A phenylalanine on a loop of the target, an Fe2OG dioxygenase domain-containing protein from Actinomycetes, meets two helices of a 65-residue minibinder at once.

Target: MERLSLRRVVSPEEATTLVGTRVGEHEPTHSEPFIATDADTGETVMAVLPVEAPDLRRACLSLKYTDLRRASGAKNLSANFGYQPRRPSYSRDACRASGVAKEFPAAEAALDAWAGALARMLRQIDAKIEARDRETMLQVGSTWKLGDSELWTSGVINRSSTLPYHRDGFNFPTWSAMPVFRRGMNGGHLHIPEYGVVLPCRDSTAVFFPGHQLVHGVTPMQLRKPDGYRLSVVYYALKGMKSCLEGALETEYAQKARTAREQNQARLIAERRQP

Starting binder: MFEENLRRLKEAAYTIPSISVERVKKAESFMRKKLEGSNIKIDPDNQGDAQDVARDILKEYEEEQ

Modelled complex:
């Protein structure tokens, strides 16, 4: 495994000015898998490793994805797996399973099993990082974590979609893992401007990085073949999951919250109808 | 804390799959006015809620154009 020492070339403050801007055309700055440390601190800051996961590829390809340009009435180019926090603003008062878990349980099982495998890979990359992240994640009950990972609560599968430069500010400040499966697609690599690195998101590789802390974005993609695709499977931990209660307590919480909202709404309606 | 609330809203918008940077930039003044003129609070711990708020505000802006 290649080990790189990378120097920070853009400060975190400078990188923040890129947030919300389009990622330009960039070729990978490195062609092979690697583990990288910061040249000044010695801390591990990112990694790209090969992964043999034909079962995970098949699971992701079995999901329903719609390309707006290719199908009338097409929906999102992504699918959420794992768990989601409460959405009280939208009358969803309980922590819950995502759409993949509900509609594609066999695919969710593969995704959840791979959370454990990816956590073991993170430990091989840097055991201190994995241990620190596991300690942070004690804030979330084990039933809300994927498989036996004890690290991740949630994830998204992106099919041939990109994002501008951003940080994952809604995640815990823990590392993310991103297996990539692709065919017949140019581009779609991960730029981390703070280190001047474009990570090679090749077929059957997994990218590991602290997405809460580092600004990152995906380079433009171009289809080489009509049936081309790029699947990124992003595992992360949502901060909102820290509020999720275990078992029946979560159900009870949600019922009480719903009842209170309905009572308050009835009170407001009664007040508007003053005698 | 309007600036922090706006920053979180924009951050959420930029994580919406296939979001157009130009779309968000065009709506930024409207987003600011919407947050300043309302009780909308962007929960820093709830990405899905924040993304849905961002989608709603972007839709409203575009309907008024």
């Amino acid at each position: 495994m290649e080990r790189l020492s990378l120097r920070r070339v853009v400060s975190p403050e400078e990188a923040t000015t890129l947030v919300g801007t389009r990622v330009g055309e960039h070729e990978p700055t490195h062609s092979e898998p690697f583990i990288a440390t910061d040249a000044d601190t010695g801390e591990t800051v990112m990694a790209v490793l090969p992964v043999e996961a034909p079962d995970l590829r098949r699971a992701c390809l079995s999901l329903k994805y719609t390309d707006l340009r290719r199908a009338s009435g097409a929906k999102n180019l992504s699918a959420n797996f794992g768990y989601q926090p409460r959405r009280p603003s939208y009358s969803r008062d309980a922590c819950r399973a995502s759409g993949v878990a509900k509609e594609f349980p066999a695919a969710e099982a593969a995704l959840d099993a791979w959370a454990g495998a990816l956590a073991r890979m993170l430990r091989q990359i840097d055991a201190k990082i994995e241990a620190r992240d596991r300690e942070t994640m004690l804030q979330v009950g084990s039933t809300w974590k994927l498989g036996d990972s004890e690290l991740w609560t949630s994830g998204v599968i992106n099919r041939s979609s990109t994002l501008p430069y951003h940080r994952d500010g809604f995640n815990f400040p823990t590392w993310s893992a991103m297996p990539v499966f692709r065919r017949g697609m140019n581009g779609g690599h991960l730029h981390i401007p703070e280190y001047g690195v474009v990570l090679p998101c090749r077929d059957s590789t997994a990218v590991f990085f602290p997405g809460h802390q580092l600004v990152h974005g995906v380079t433009p993609m171009q289809l080489r073949k009509p049936d081309g695709y790029r699947l990124s499977v992003v595992y992360y931990a949502l901060k909102g999951m820290k509020s999720c209660l275990e078992g029946a307590l979560e159900t009870e919480y949600a019922q009480k919250a719903r009842t209170a909202r309905e009572q308050n709404q009835a009170r407001l309606i009664a007040e508007r109808r003053q005698p | 804390m309007f600036e922090e609330n706006l920053r979180r809203l924009k951050e959420a918008a930029y994580t919406i799959p296939s979001i157009s940077v130009e779309r968000v930039k065009k709506a930024e003044s409207f987003m600011r006015k919407k947050l300043e003129g309302s009780n909308i609070k962007i929960d820093p711990d709830n990405q899905g809620d924040a993304q849905d708020v961002a989608r709603d505000i972007l839709k409203e802006y575009e309907e008024e154009q």

That residue is Phe170. All structures and binding changes here come from computational prediction, not measurement. Each trial edits the reference, meaning the best binder so far, and edits carry forward only when the variant becomes the new reference.

## Position 47

Binder Gln47, in the third helix, rests against target Phe170 and Leu238. Does Gln47Phe hurt binding?

Yes, predicted binding suffers badly. The variant cannot be placed reliably on the target, perhaps because a rigid ring does not fit where the flexible glutamine lies.

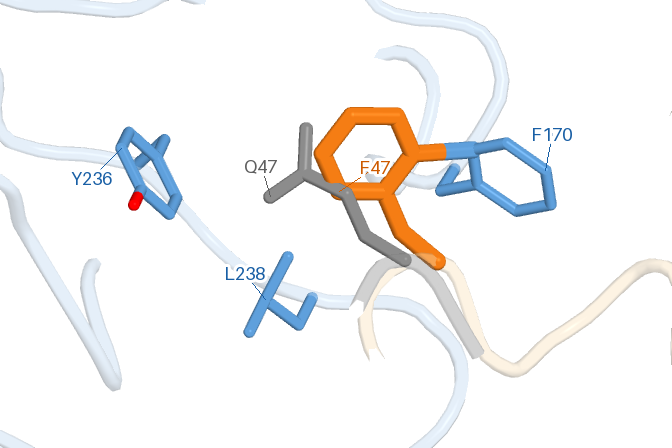
Gln47Phe beside target Phe170, Tyr236 and Leu238, with the old side chain gray, the new one orange and target residues blue. Dashes in these pictures mark polar contacts in a single prediction; the description keeps to bonds found in a majority of the models.

## Positions 48, 49 and 53

In the same helix, Gly48 grazes target Arg87, Asp49 contacts target Arg87 and Ser89, and Val53 meets target Tyr90. Would Gly48Phe/Asp49Glu/Val53Ala make a stronger or weaker binder?

Stronger, by prediction, and it becomes the reference. Phe48 nestles among target Asn80, Gln84, Pro85, Arg87 and Leu238. Glu49 adds contact with target Tyr90 and a hydrogen bond to the Ser89 backbone, while Ala53 keeps only its backbone bond to Tyr90. Filling the space beside the glycine plausibly helps, though this trial cannot separate the edits.

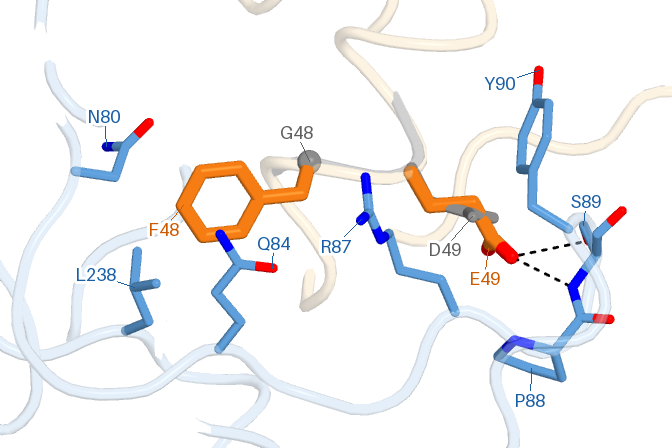
Gly48Phe/Asp49Glu with target Asn80, Gln84, Arg87, Ser89, Tyr90 and Leu238.

## Position 12

Binder Ala12, in the first helix, touches target Phe170. Does Ala12Val help or hurt?

Neither, as modelled, so the reference stands. Val12 touches the same ring, and small contact shifts at binder Tyr14 and Pro17 bring no clear gain.

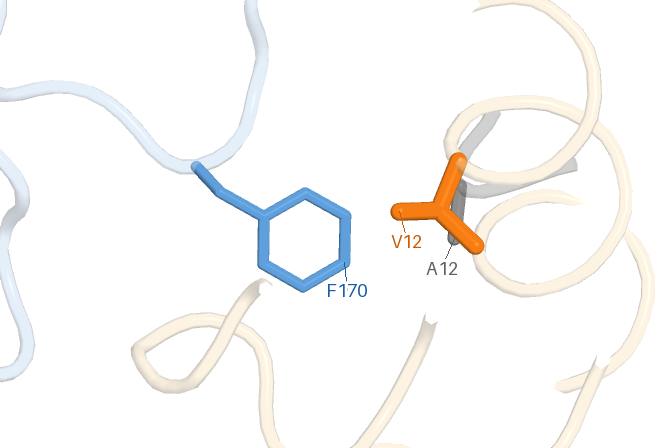
Ala12Val beside target Phe170.

## Position 47 again

Binder Gln47 still lies against target Phe170 and Leu238. Does Gln47Met enhance binding?

Yes, it enhances predicted binding, and Met47 joins the reference. It keeps both partners and also reaches target Tyr236. A flexible, nonpolar chain probably suits this hydrophobic patch better than a polar amide or a stiff ring.

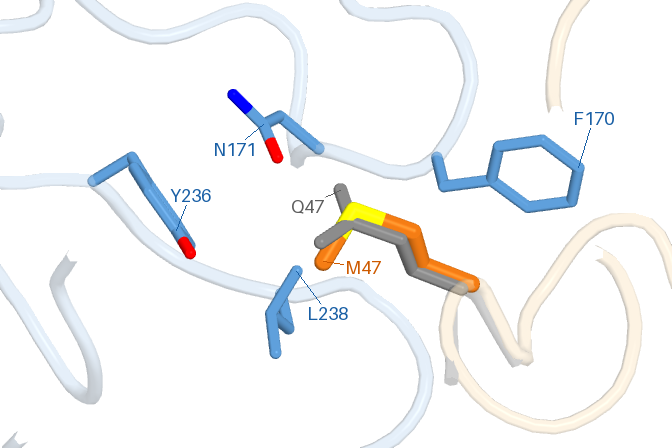
Gln47Met with target Phe170, Asn171, Tyr236 and Leu238.

## Position 11

In the first helix, Glu11 hydrogen-bonds to the backbone of target Gly169. Would Glu11Asp cost any binding?

No, the computed effect is essentially neutral, and the reference stays. The shorter Asp11 loses the bond and only brushes target Val19, suggesting that the bond contributes little.

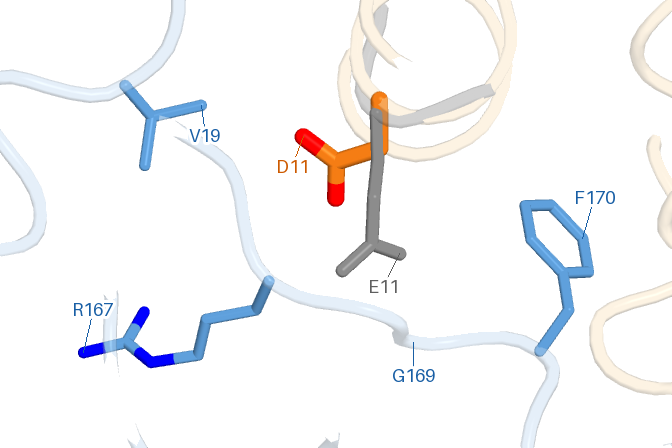
Glu11Asp with target Val19, Arg167, Gly169 and Phe170.

## Positions 14, 44 and 45

First-helix Tyr14 lies on target Gly20 and Pro164. In a binder loop, Pro44 hydrogen-bonds through its backbone to target Lys239, and Asp45 forms salt bridges with target Lys239 and Lys242. Is Tyr14Ala/Pro44Gly/Asp45Asn a stronger or weaker binder?

Much weaker, by prediction, and no dependable complex emerges. Losing an aromatic ring, loosening the loop and removing a charge could each contribute.

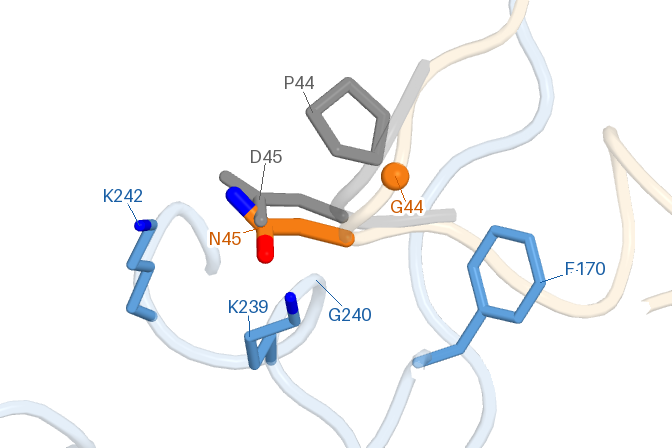
Pro44Gly/Asp45Asn, laid onto the reference's pose, near target Lys239, Gly240 and Lys242.

## Position 45

Besides pairing with those lysines, binder Asp45 shares a backbone hydrogen bond with target Gly240. Does Asp45Arg help or hurt?

It hurts predicted binding severely. Arg45 keeps the backbone bond and still touches target Lys239, but the salt bridges vanish, as does binder Pro44's hydrogen bond. The lysines probably repel the new positive charge.

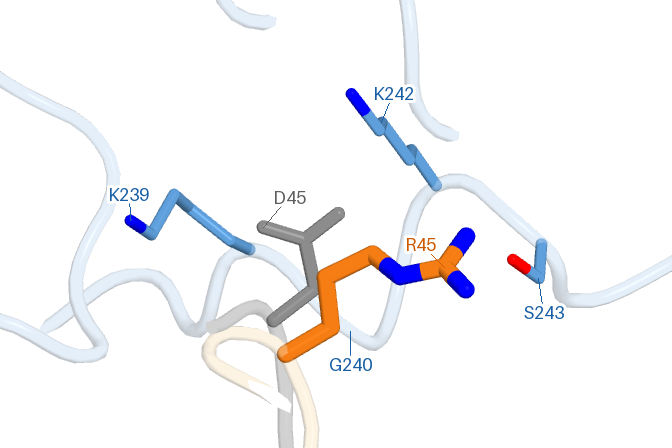
Asp45Arg with target Lys239, Gly240, Lys242 and Ser243.

## Position 48

Binder Phe48 occupies the pocket formed by target Asn80, Gln84, Pro85, Arg87 and Leu238. Does Phe48Trp enhance binding?

No, it sharply reduces modelled binding. Trp48 touches the same residues, but distant contacts rearrange, with binder Thr15 leaving target His166 and binder Ile19 leaving target Pro164. The larger ring may shift how the binder sits, though the local contacts do not explain the drop.

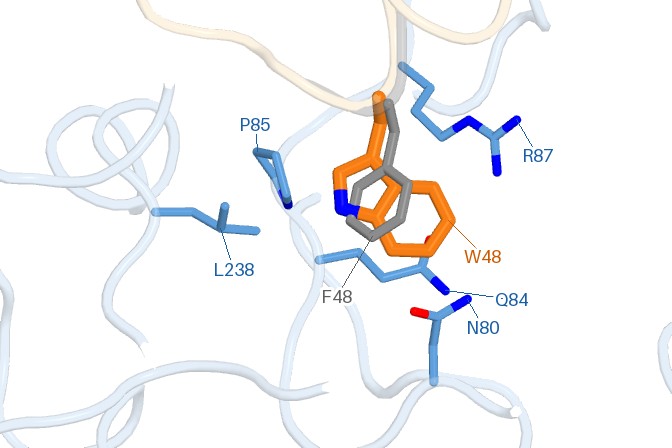
Phe48Trp among target Asn80, Gln84, Pro85, Arg87 and Leu238.

## Position 17

Pro17, in the loop after the binder's first helix, touches target Ser78. Does binding suffer with Pro17Glu?

No, it is predicted to stay about level, and proline remains. Glu17 hydrogen-bonds to target Ser78 and touches target Asn76, Leu77 and Ser161. Contacts lost at binder Thr15, Ile19 and Val21 may offset these gains.

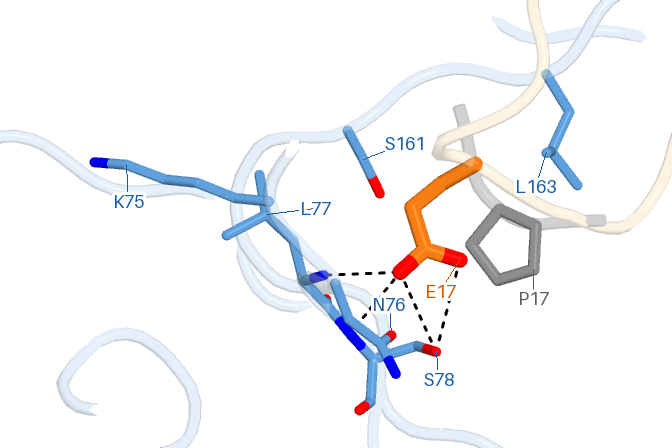
Pro17Glu with target Asn76, Leu77, Ser78 and Ser161.

## Positions 11, 16 and 48

Binder Glu11 bonds to target Gly169, loop residue Ile16 skims target Leu163, and Phe48 sits in its pocket. Would Glu11Arg/Ile16Gly/Phe48Ala bind more strongly or more weakly?

Far more weakly, in the prediction, which finds no trustworthy binding arrangement. Emptying the pocket is a plausible cause, but the charge reversal and a floppier loop may share the blame.

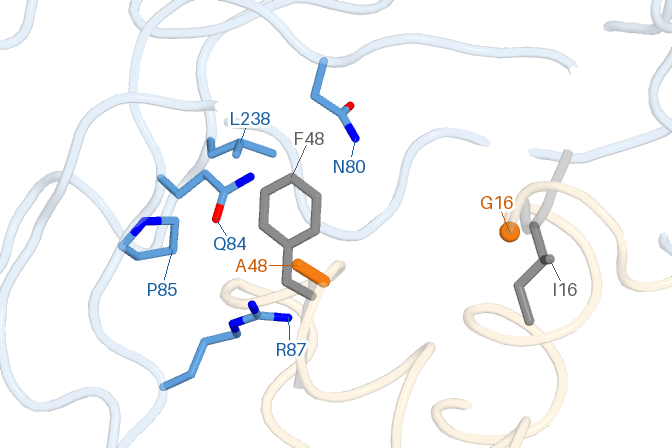
Ile16Gly/Phe48Ala, laid onto the reference's pose, with target Asn80, Gln84, Pro85, Arg87 and Leu238.

## Positions 11, 48 and 52

Binder Glu11 and Phe48 have those same partners, while third-helix Asp52 forms a salt bridge with target Arg87 and leans on target Tyr90. Does Glu11Asp/Phe48Leu/Asp52Gly help or hurt?

It hurts computed binding. Leu48 reaches only target Gln84 and Arg87, Gly52 offers just a backbone bond to Tyr90, and Asp11 loses its hold on target Gly169. Since Glu11Asp alone is neutral, the other edits are likelier causes.

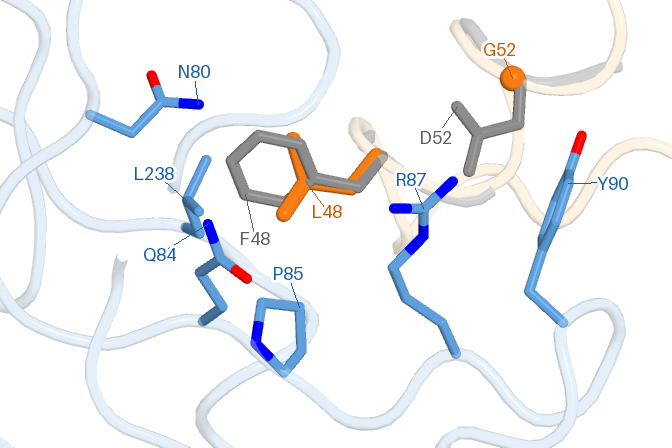
Phe48Leu/Asp52Gly with target Gln84, Arg87, Tyr90 and Leu238.

## Position 48 again

The ring of binder Phe48 reaches target Asn80, Gln84 and Leu238 as well as Pro85 and Arg87. Does Phe48Val improve binding?

No, predicted binding falls steeply. Val48 retains only Pro85 and Arg87 as partners. It seems too short to fill the pocket, so being hydrophobic is apparently not enough.

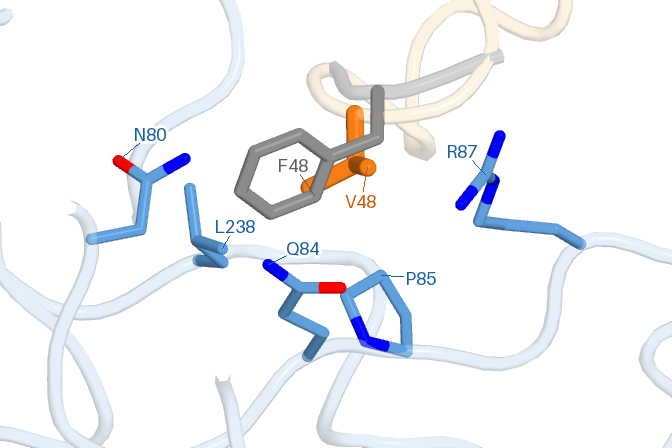
Phe48Val among target Asn80, Gln84, Pro85, Arg87 and Leu238.

## Position 12 again

Binder Ala12 touches target Phe170, now alongside binder Met47. Does Ala12Val hurt binding in this setting?

No, it is predicted to help, and Val12 enters the reference. It still touches Phe170, while binder Tyr14 gains target Val19 and binder Pro17 trades target Ser78 for Ser161 and Leu163. Those shifts also accompany the earlier, neutral trial, so they do not explain the gain. Valine may work better with methionine sharing the ring.

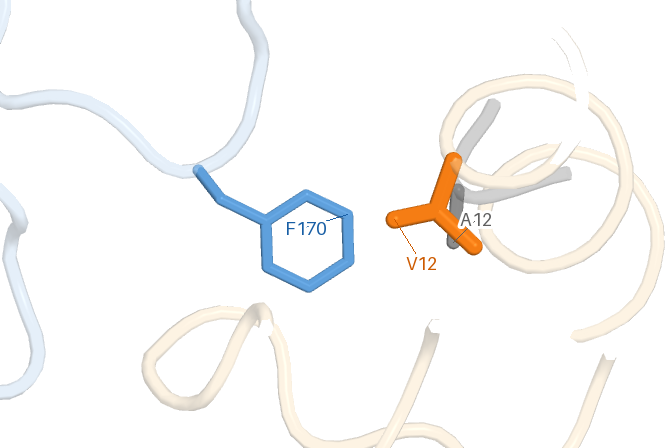
Ala12Val next to target Phe170.

## Position 56

Asp56, in the binder's third helix, hydrogen-bonds to target Tyr90. Would Asp56Gly give a stronger or weaker binder?

Weaker, as modelled. Gly56 makes no lasting contact with the target. The lost bond probably matters, and glycine may also loosen the helix.

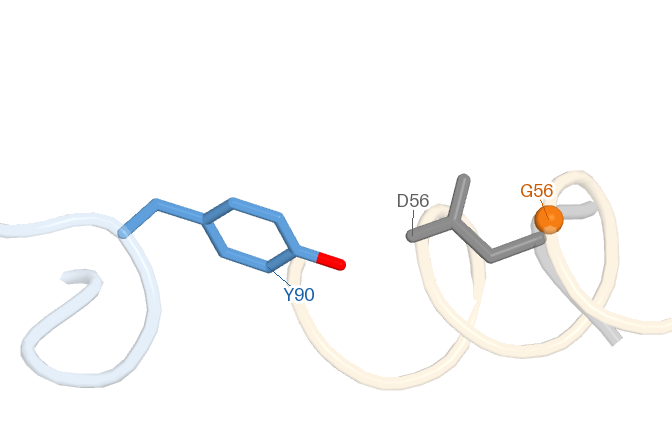
Asp56Gly beside target Tyr90.

## Position 51

Binder Gln51, in the same helix, makes only glancing contact with target Leu68. Does Gln51Ser help or hurt?

It hurts predicted binding. Ser51 has no steady partner, and binder Tyr14 and Val21 both lose target Pro164. Binder Arg8 gains target Gly169 and Phe170 but approaches the like charge of target Lys239. The cost may therefore be indirect.

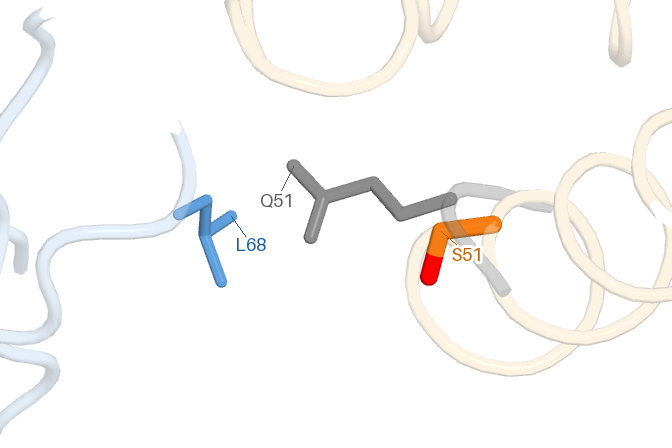
Gln51Ser near target Leu68.

## Position 46

Asn46, in the loop before the binder's third helix, hydrogen-bonds to the backbone of target Arg86. Does Asn46Gly enhance binding?

Yes, computed binding improves, and the variant becomes the reference. Gly46 gives up that bond and merely grazes target Phe170, but binder Asp45 gains packing against target Lys239 and Gly240, and binder Asp52 gains a backbone bond to target Tyr90. Glycine's backbone freedom may let its neighbours settle closer.

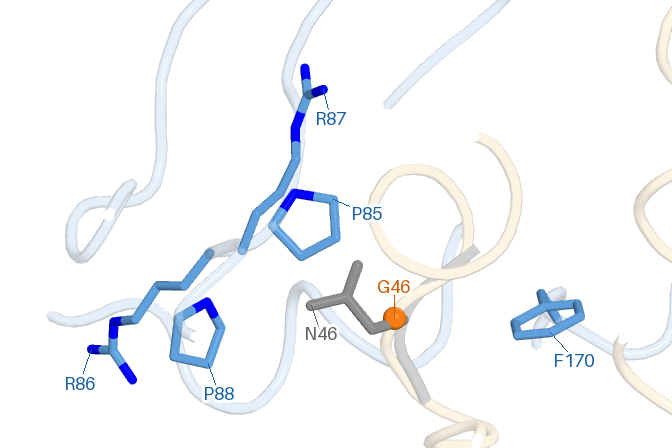
Asn46Gly with target Pro85, Arg86, Arg87, Pro88 and Phe170.

## What the target wants

The best design overall carries Ala12Val/Asn46Gly/Gln47Met/Gly48Phe/Asp49Glu/Val53Ala. It is predicted to bind far better than the starting binder, with a confidently modelled interface.

Final binder: MFEENLRRLKEVAYTIPSISVERVKKAESFMRKKLEGSNIKIDPDGMFEAQDAARDILKEYEEEQ

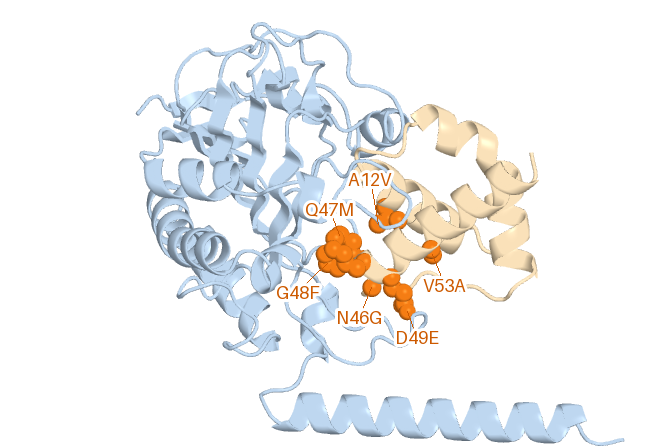
The whole final complex, with the target pale blue, the binder pale orange and side chains that differ from the start as orange spheres.

The predictions favor a hydrophobic centre on the binder: flexible methionine at 47 against target Phe170, Tyr236 and Leu238, phenylalanine at 48 in the neighbouring pocket and, with Met47 present, valine at 12. Around it they favor acidic side chains, with Asp45 facing the target's lysines and Glu49, Asp52 and Asp56 along the target loop bearing Arg87, Ser89 and Tyr90. They also prefer glycine at binder position 46 and glutamine at 51, while tolerating aspartate at 11 and glutamate at 17.

They disfavor phenylalanine at 47, either bulky tryptophan or short valine at 48, a positive charge at 45 and glycine at 56.